The target is a bacterial L,D-TPase catalytic domain-containing protein.

Target sequence: MFDSVLSSQPQRSQVVARHLVSFPPGYEPGTIYVQFSRARLYYVLSNGRAISYPIATPKGEARWSGETRVSAKKVNPGWTPTAEMRRENPDLPAYVPGGHPQNPLGVRALYLGKSLYRIHGTDAPWSVGQSVSHGCIRMFNQDVADLYQRVPIGTRVVVTW

Starting minibinder sequence: QENITLMDIYRLMRKLHKMGLDKLSKKQKKKFKRAIYLEYLAVLAEYDDDDDDDDDDDDEEYRRKVNEAYSLLQEIIEEMKRQ

Backbone model:
Amino acid sequence: MFDSVLSSQPQRSQVVARHLVSFPPGYEPGTIYVQFSRARLYYVLSNGRAISYPIATPKGEARWSGETRVSAKKVNPGWTPTAEMRRENPDLPAYVPGGHPQNPLGVRALYLGKSLYRIHGTDAPWSVGQSVSHGCIRMFNQDVADLYQRVPIGTRVVVTW
Amino acid sequence: QENITLMDIYRLMRKLHKMGLDKLSKKQKKKFKRAIYLEYLAVLAEYDDDDDDDDDDDDEEYRRKVNEAYSLLQEIIEEMKRQ
């Protein structure tokens, strides 16, 4: 019984799948709360609960915090590497179309405010739950697709450690 | 009860990553990339359909993609054990 506790078990998936949790009063329904220290994203429901999703988080120096809003949404997003990425790897293509197996954004992207930060899917699902990104919040494709359906443009996003 | 999930797919991909993706042969890399793409397509079959296809067709398409992805990943693992 205790062996199935949600504390991560290193020899199996380190990642607790999407599930419902009780969520304290005072958190605004319809808001995304991201906790990098737990590698979780919470979408708050109106009934005192939230949907908890696992995420890949930024590497230590790339961690950030703050409050923003979903500014745009894209189904099957295309991907353009940043200038910094291309300088680090000149072999990167100028553009990867949506649906391409090597597109790192996966099936959905939610764009955050005026920043280059995004909540998006992945072509590397083994990385979810780890601190591996350059600033973006990475999700399993099934999870970001679920979140995408729930989240209108303008949804508040609160990112903490 | 033996329905393979996307989490089962993730588990095998993580296992292969731990075994060393750099150790895959050219053929094994092709299988791995196809498994990644099948996971993508399975999610699309579940979520992207604005087309009025039969719901049974979408469930069957999803199941086939997940089962194929799992089979490909298992093939790679078995091949690496013999190498």

All structures and binding effects here are model predictions, and experiments might show something different.

## Round 1: Positions 6, 44 and 48

The starting design is the first reference, and it receives three edits: Leu6 to Lys, Leu44 to Met and Asp48 to Glu. Leu6, in helix 1, rests against target Gln142. Leu44, in helix 2, grazes target Asn76, Val107 and Arg108, while the loop residue Asp48 forms a salt bridge with that arginine.

The combination is predicted to impair binding and is dropped. Lys6 still meets target Gln142 and Met44 settles against Asn76 and Val107, but Glu48 has no steady partner, and binder Glu46 loses its hydrogen bond to Gln142. The lost polar contacts may explain the decline, though no single edit can be blamed.

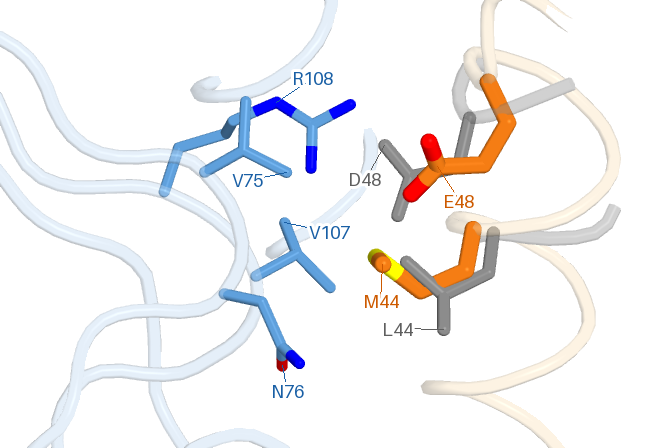
Leu44 to Met and Asp48 to Glu, with old side chains gray, new ones orange, and target Val75, Asn76, Val107 and Arg108 blue. Each close-up shows one of several predicted models, with close polar atoms joined by dashes; the description keeps to bonds found in a majority of the models.

## Round 2: Position 17

The edit is His17 to Lys, in helix 1, where the histidine lies against target Trp126.

Predicted binding is essentially unchanged, so the reference stays. Lys17 touches the same tryptophan, probably because the hydrocarbon stretch of its side chain can stand in for the ring.

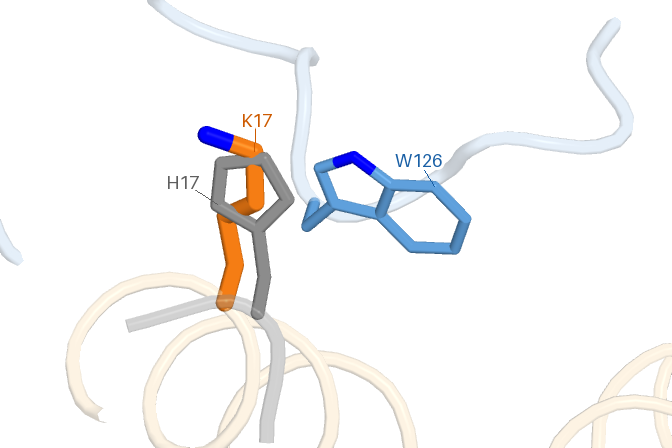
His17 to Lys beside target Trp126.

## Round 3: Position 37

Tyr37 to Asn replaces a helix 2 ring that contacts Pro101 in a target loop.

The modelled interface holds about level, and the edit is not kept. Asn37 still reaches the proline, and binder Arg14 gains a hydrogen bond to the backbone of target Ser13. A large aromatic seems unnecessary at position 37.

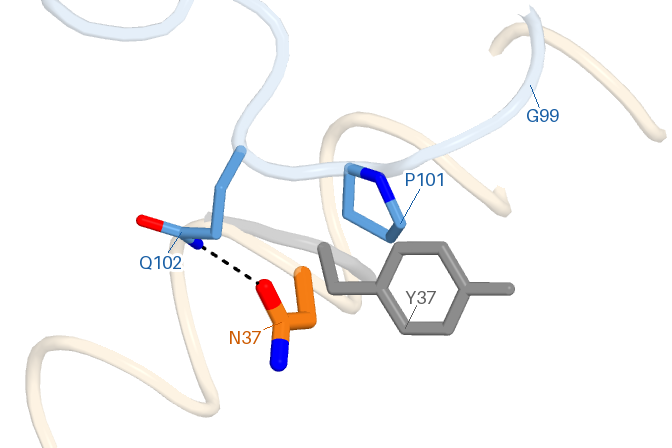
Tyr37 to Asn near target Gly99, Pro101 and Gln102.

## Round 4: Positions 10, 21 and 36

This round combines Tyr10 to Glu, Leu21 to Ala and Ile36 to Met. Tyr10, in helix 1, sits against target Val15, Pro125, Trp126 and Phe140. Leu21, in a loop, and Ile36, in helix 2, also touch Trp126, with Ile36 reaching target Asp123 too.

The modelled interface deteriorates sharply, and the edits are discarded. No reliable bound arrangement emerges, so there are no new contacts to read. Putting a charge into a largely nonpolar patch while altering the packing around Trp126 is a plausible cause, but the three effects cannot be separated.

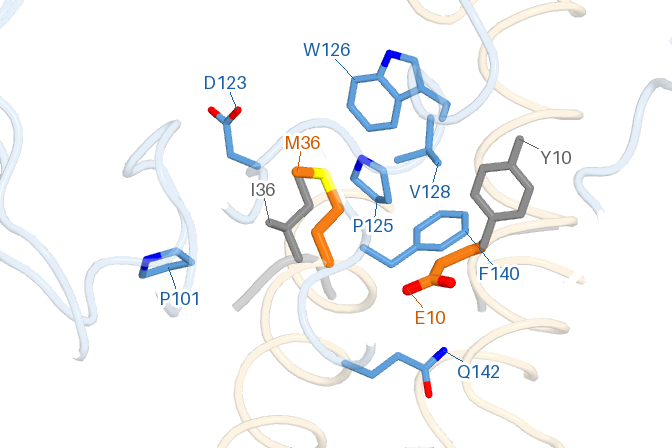
Tyr10 to Glu and Ile36 to Met, with target residues including Asp123, Pro125, Trp126 and Phe140.

## Round 5: Position 39

Glu39 to Tyr changes a helix 2 residue that both touches and hydrogen-bonds to target Asn141.

Binding is predicted to stay much the same, and Glu39 remains. Tyr39 contacts target Pro125 and hydrogen-bonds to Gln142 instead. Among other adjustments, binder Tyr47 gains a hydrogen bond to target Arg18, while binder Glu46 loses its bond to Gln142. The gains and losses appear to cancel.

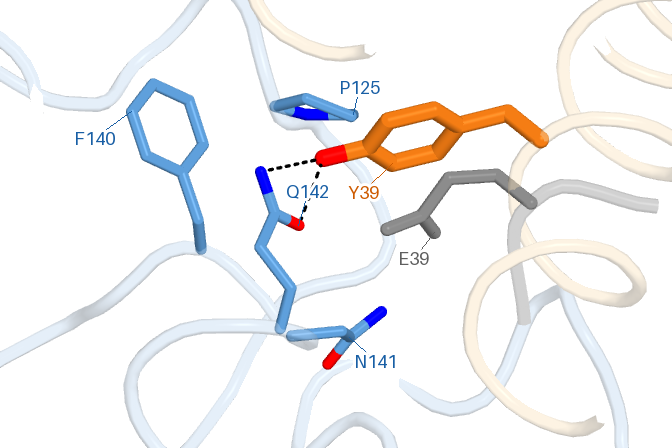
Glu39 to Tyr among target Pro125, Phe140, Asn141 and Gln142.

## Round 6: Position 39 again

Glu39 to Ile replaces the same partner of target Asn141, this time with a branched hydrocarbon.

The edit is predicted to diminish binding greatly and is rejected. The binder can no longer be placed with confidence. Since tyrosine is tolerated, losing the charge is unlikely to be the whole explanation. Glutamate and tyrosine both extend a hydrogen-bonding tip toward the target's amides, whereas isoleucine has none and carries its bulk near the backbone.

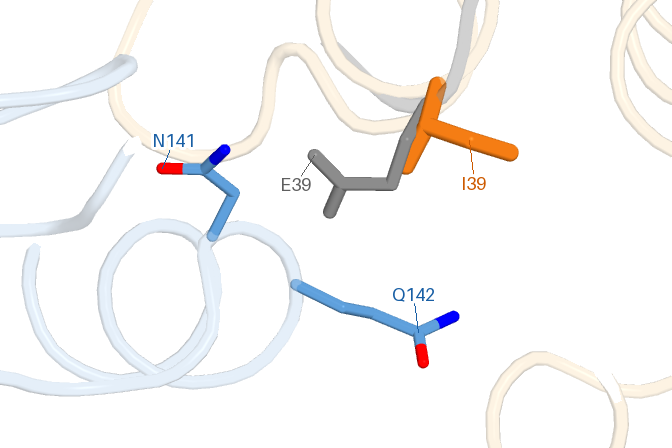
Glu39 to Ile, laid onto the earlier design's pose, beside target Asn141 and Gln142.

## Round 7: Position 40

The edit is Tyr40 to Asn, in helix 2. The tyrosine lies against target Gly99, Gly106 and Val107, and hydrogen-bonds to Asn76 and the Gly99 backbone.

The modelled interface deteriorates, so Tyr40 stays. Asn40 finds a hydrogen bond to target Asn141 but gives up the tyrosine's contacts, and binder Glu46 loses its bond to target Gln142. Glycines leave backbone exposed for a flat ring to cover, and asparagine is probably too short to span these loops.

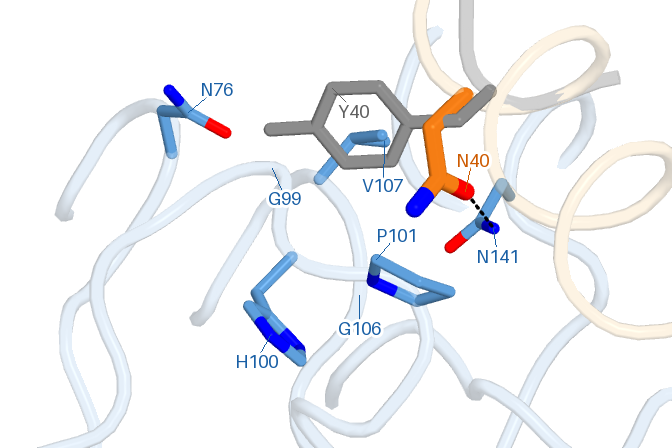
Tyr40 to Asn, with target residues including Asn76, Gly99, Gly106, Val107 and Asn141.

## Round 8: Position 14

Arg14 to Tyr exchanges a flexible, charged side chain in helix 1 for an aromatic one. The arginine leans on target Trp126.

This edit is predicted to improve binding, and the variant becomes the reference. Tyr14 keeps the tryptophan contact and adds one with target Ser13. A rigid ring may offer a broader packing surface while giving up less freedom of movement than arginine.

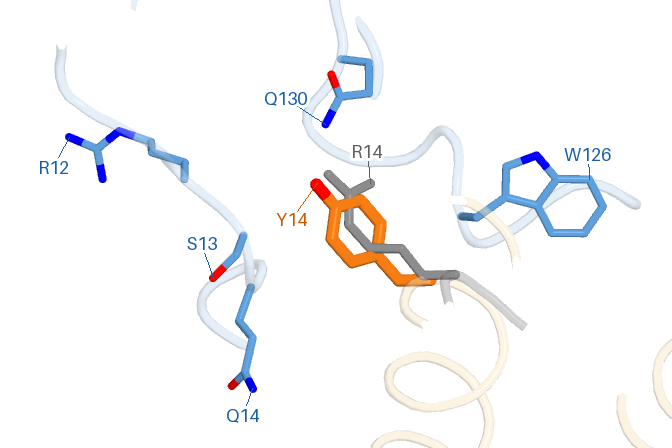
Arg14 to Tyr near target Arg12, Ser13, Gln14, Trp126 and Gln130.

## Round 9: Positions 7, 11 and 14

Helix 1 receives Met7 to Ser, Arg11 to Gly and Tyr14 to Arg. In the new reference, Met7 contacts target Ala17 and Phe140, Arg11 meets target Gln14, and Tyr14 touches target Ser13 and Trp126.

Together they are predicted to diminish binding, and none is kept. Ser7 only brushes target Gln142, Gly11 has no lasting contact, and Arg14 skims Trp126 and nearby residues. Undoing the previous round probably contributes, and glycine may also destabilize the helix.

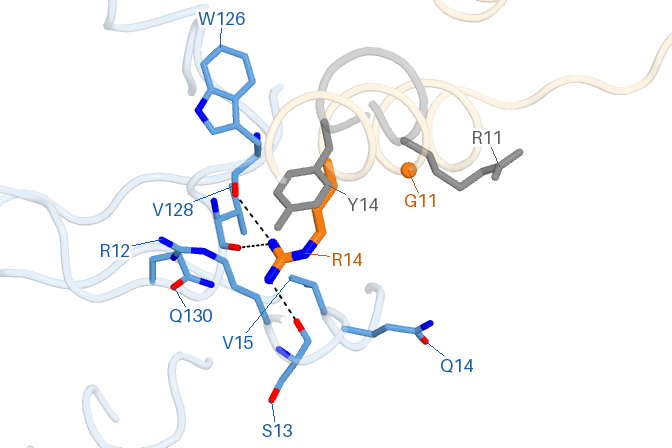
Tyr14 to Arg and Arg11 to Gly, with target residues including Ser13, Gln14 and Trp126.

## Round 10: Position 81

Lys81 to Glu reverses a charge in helix 3, at a residue with no steady target contact.

Predicted binding hardly moves, and the reference stands. Glu81 also lacks a partner, which suggests that this position lies too far from the interface to matter much.

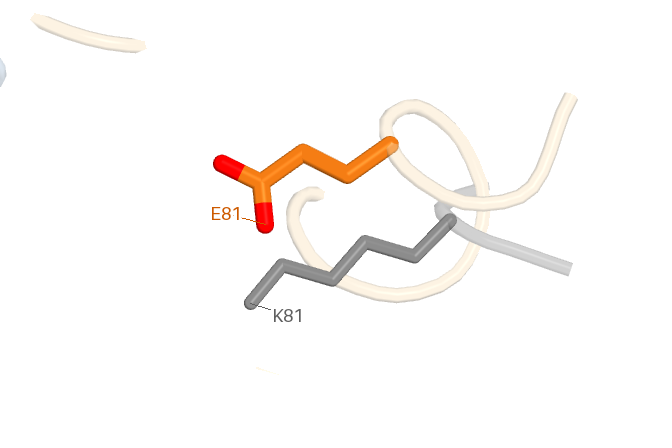
Lys81 to Glu, with no target residue close enough to draw.

## Round 11: Position 46

The edit is Glu46 to Val, in helix 2, where the glutamate hydrogen-bonds to target Gln142.

The modelled interface fares about the same, and the edit is set aside. Val46 makes no steady contact, while binder Asp48 gains a hydrogen bond to target Asn76. The Glu46 bond therefore looks dispensable, and its loss alone is unlikely to explain rounds 1 and 7.

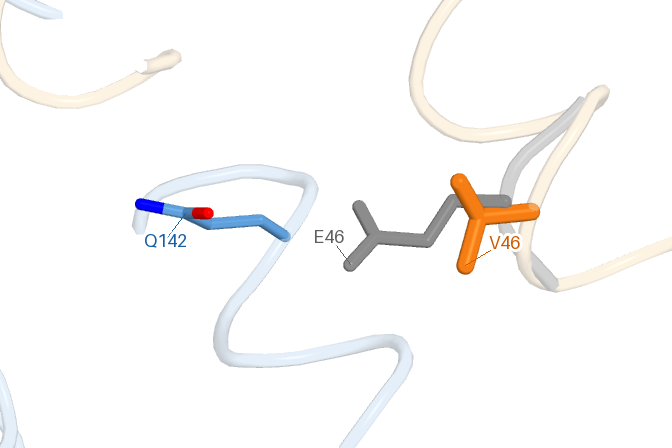
Glu46 to Val beside target Gln142.

## Round 12: Positions 7, 17 and 81

Met7 to Asn, His17 to Tyr and Lys81 to Glu arrive together. Met7 rests on target Ala17 and Phe140, His17 rests on target Trp126, and Lys81 is away from the interface.

The set is predicted to boost binding, and all three edits enter the reference. Asn7 hydrogen-bonds to target Gln142. Tyr17 contacts target Trp126 and Gln130 and hydrogen-bonds to the latter, although binder Tyr10 loses a bond to the Gln142 backbone. Because Lys81 to Glu is neutral alone, the gain probably comes from one or both helix 1 edits, each of which pairs a polar group with a target glutamine.

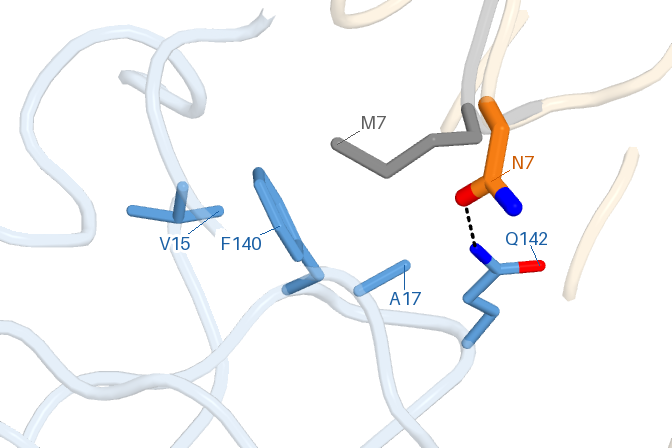
Met7 to Asn near target Val15, Ala17, Phe140 and Gln142.

## Round 13: Position 36

Ile36 to His puts a polar ring in helix 2, where isoleucine fits against target Asp123 and Trp126.

The edit is predicted to impair binding severely and is dropped. His36 touches target Asp123 and Pro125 and hydrogen-bonds to the Asp123 backbone, but leaves Trp126. Binder Glu39 also loses its hold on target Asn141, and Tyr17 its bond to target Gln130. A new hydrogen bond apparently cannot repay the lost nonpolar packing and the disturbance elsewhere.

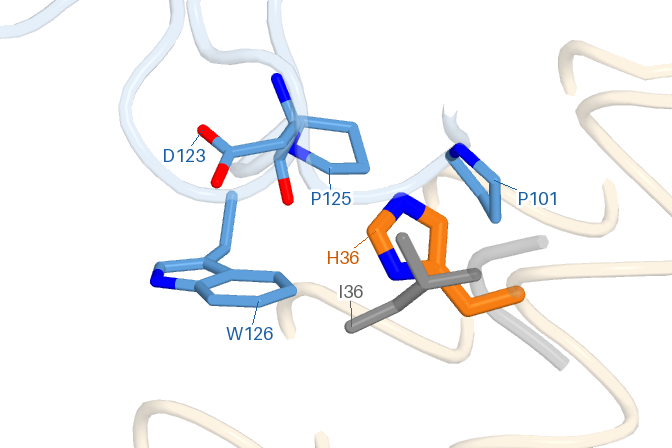
Ile36 to His among target Pro101, Asp123, Pro125 and Trp126.

## Round 14: Position 44

Leu44 to Met now appears alone. In the current reference, this helix 2 leucine touches target Val107.

No clear change in binding is predicted, so Leu44 stays. Met44 reaches target Asn76 as well as Val107, and binder Tyr47 gains a backbone hydrogen bond with target Arg108, yet the extra contacts bring no evident benefit. This points toward the other edits as the trouble in round 1, although the reference has since changed.

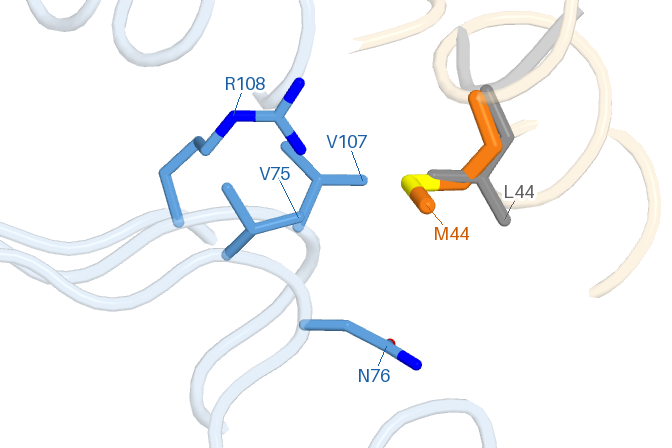
Leu44 to Met near target Val75, Asn76, Val107 and Arg108.

## Round 15: Positions 11, 40 and 47

The edits are Arg11 to Asn, Tyr40 to Phe and Tyr47 to Ile. Arg11 currently has no steady partner. Tyr40 covers target Gly99, Gly106 and Val107 and bonds to Asn76 and Gly99, while Tyr47, at the end of helix 2, lies along target Ala145, Asp146 and Gln149.

The modelled interface deteriorates, leaving the reference in place. The binder shifts: Asn11 touches target Gln14, Phe40 moves to target His100 and Pro101, and Ile47 meets target Val107, Asn141, Gln142 and Ala145. Binder Asn7 and Tyr17 lose their hydrogen bonds, though Tyr10 gains one. Removing the Tyr40 hydroxyl may release an anchor, but the other edits could also drive the shift.

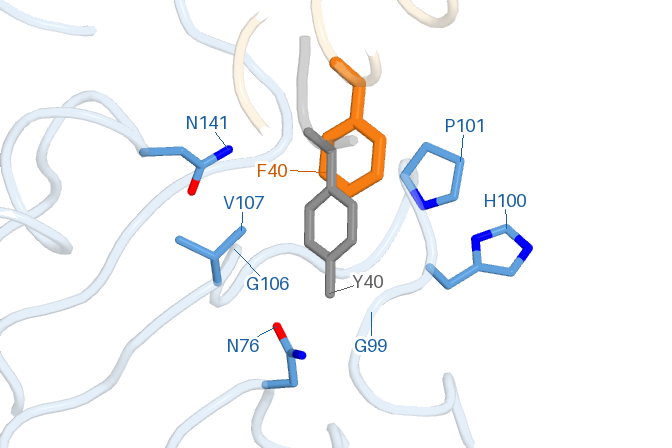
Tyr40 to Phe, with target residues including Asn76, Gly99, His100 and Pro101.

## Round 16: Positions 36, 40 and 43

Helix 2 receives Ile36 to Ser, Tyr40 to Ser and Val43 to Leu. Ile36 contacts target Asp123 and Trp126, Tyr40 bridges the target loops bearing Asn76, Gly99 and Val107, and Val43 nestles against target Val107, Asn141 and Gln142.

These edits are predicted to diminish binding drastically and are not kept. No dependable placement of the binder remains. The serines probably strip packing from two positions already seen to be sensitive, while the effect of the larger Leu43 is unknown.

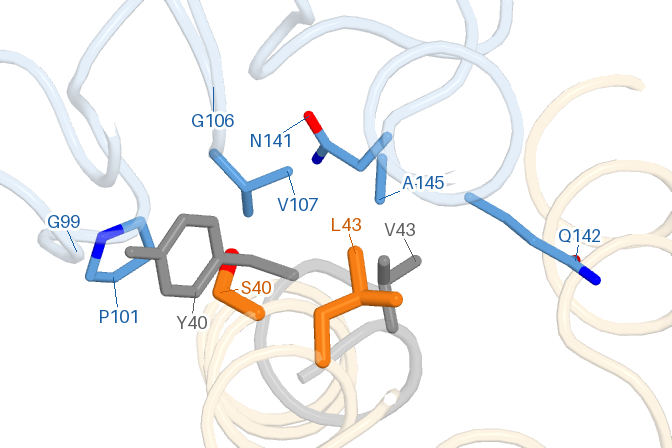
Tyr40 to Ser and Val43 to Leu, with target residues including Gly99, Val107, Asn141 and Gln142.

## The resulting design and what the target favors

The best design overall comes from round 12. It carries Met7 to Asn, Arg14 to Tyr, His17 to Tyr and Lys81 to Glu, has a confidently modelled interface, and is predicted to bind better than the start.

Final sequence: QENITLNDIYRLMYKLYKMGLDKLSKKQKKKFKRAIYLEYLAVLAEYDDDDDDDDDDDDEEYRRKVNEAYSLLQEIIEEMERQ

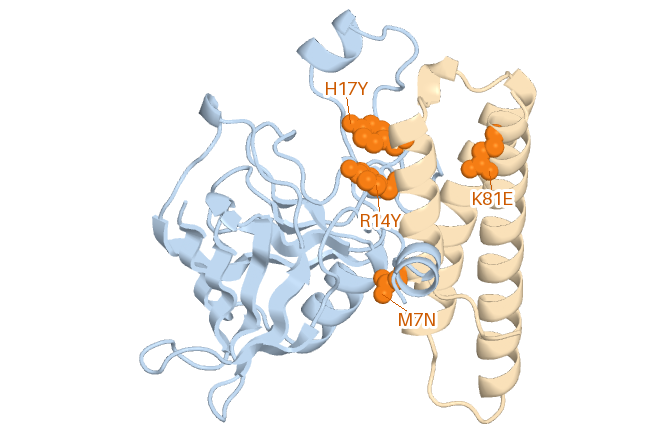
The whole final complex, with the target pale blue, the binder pale orange and side chains that differ from the start as orange spheres.

The predictions favor surrounding target Trp126 with aromatic and nonpolar side chains, here binder Tyr14, Tyr17, Leu21, Phe32 and Ile36, while Tyr10 covers target Pro125 and Phe140. They also favor polar groups that reach specific target partners: Tyr40 to Asn76 and Gly99, and a long, polar-tipped residue at 39 to Asn141 or Gln142. Binder Asn7, Val43, Tyr47 and the Asp48 salt bridge look worth keeping, though these positions, like 10 and 21, are tested only in combinations.

Binder positions 37, 44, 46 and 81 tolerate the substitutions tried. The predictions argue against histidine at 36, isoleucine at 39 and a short side chain at 40, and more generally against trading well-fitted packing at 36 or 40 for a new hydrogen bond.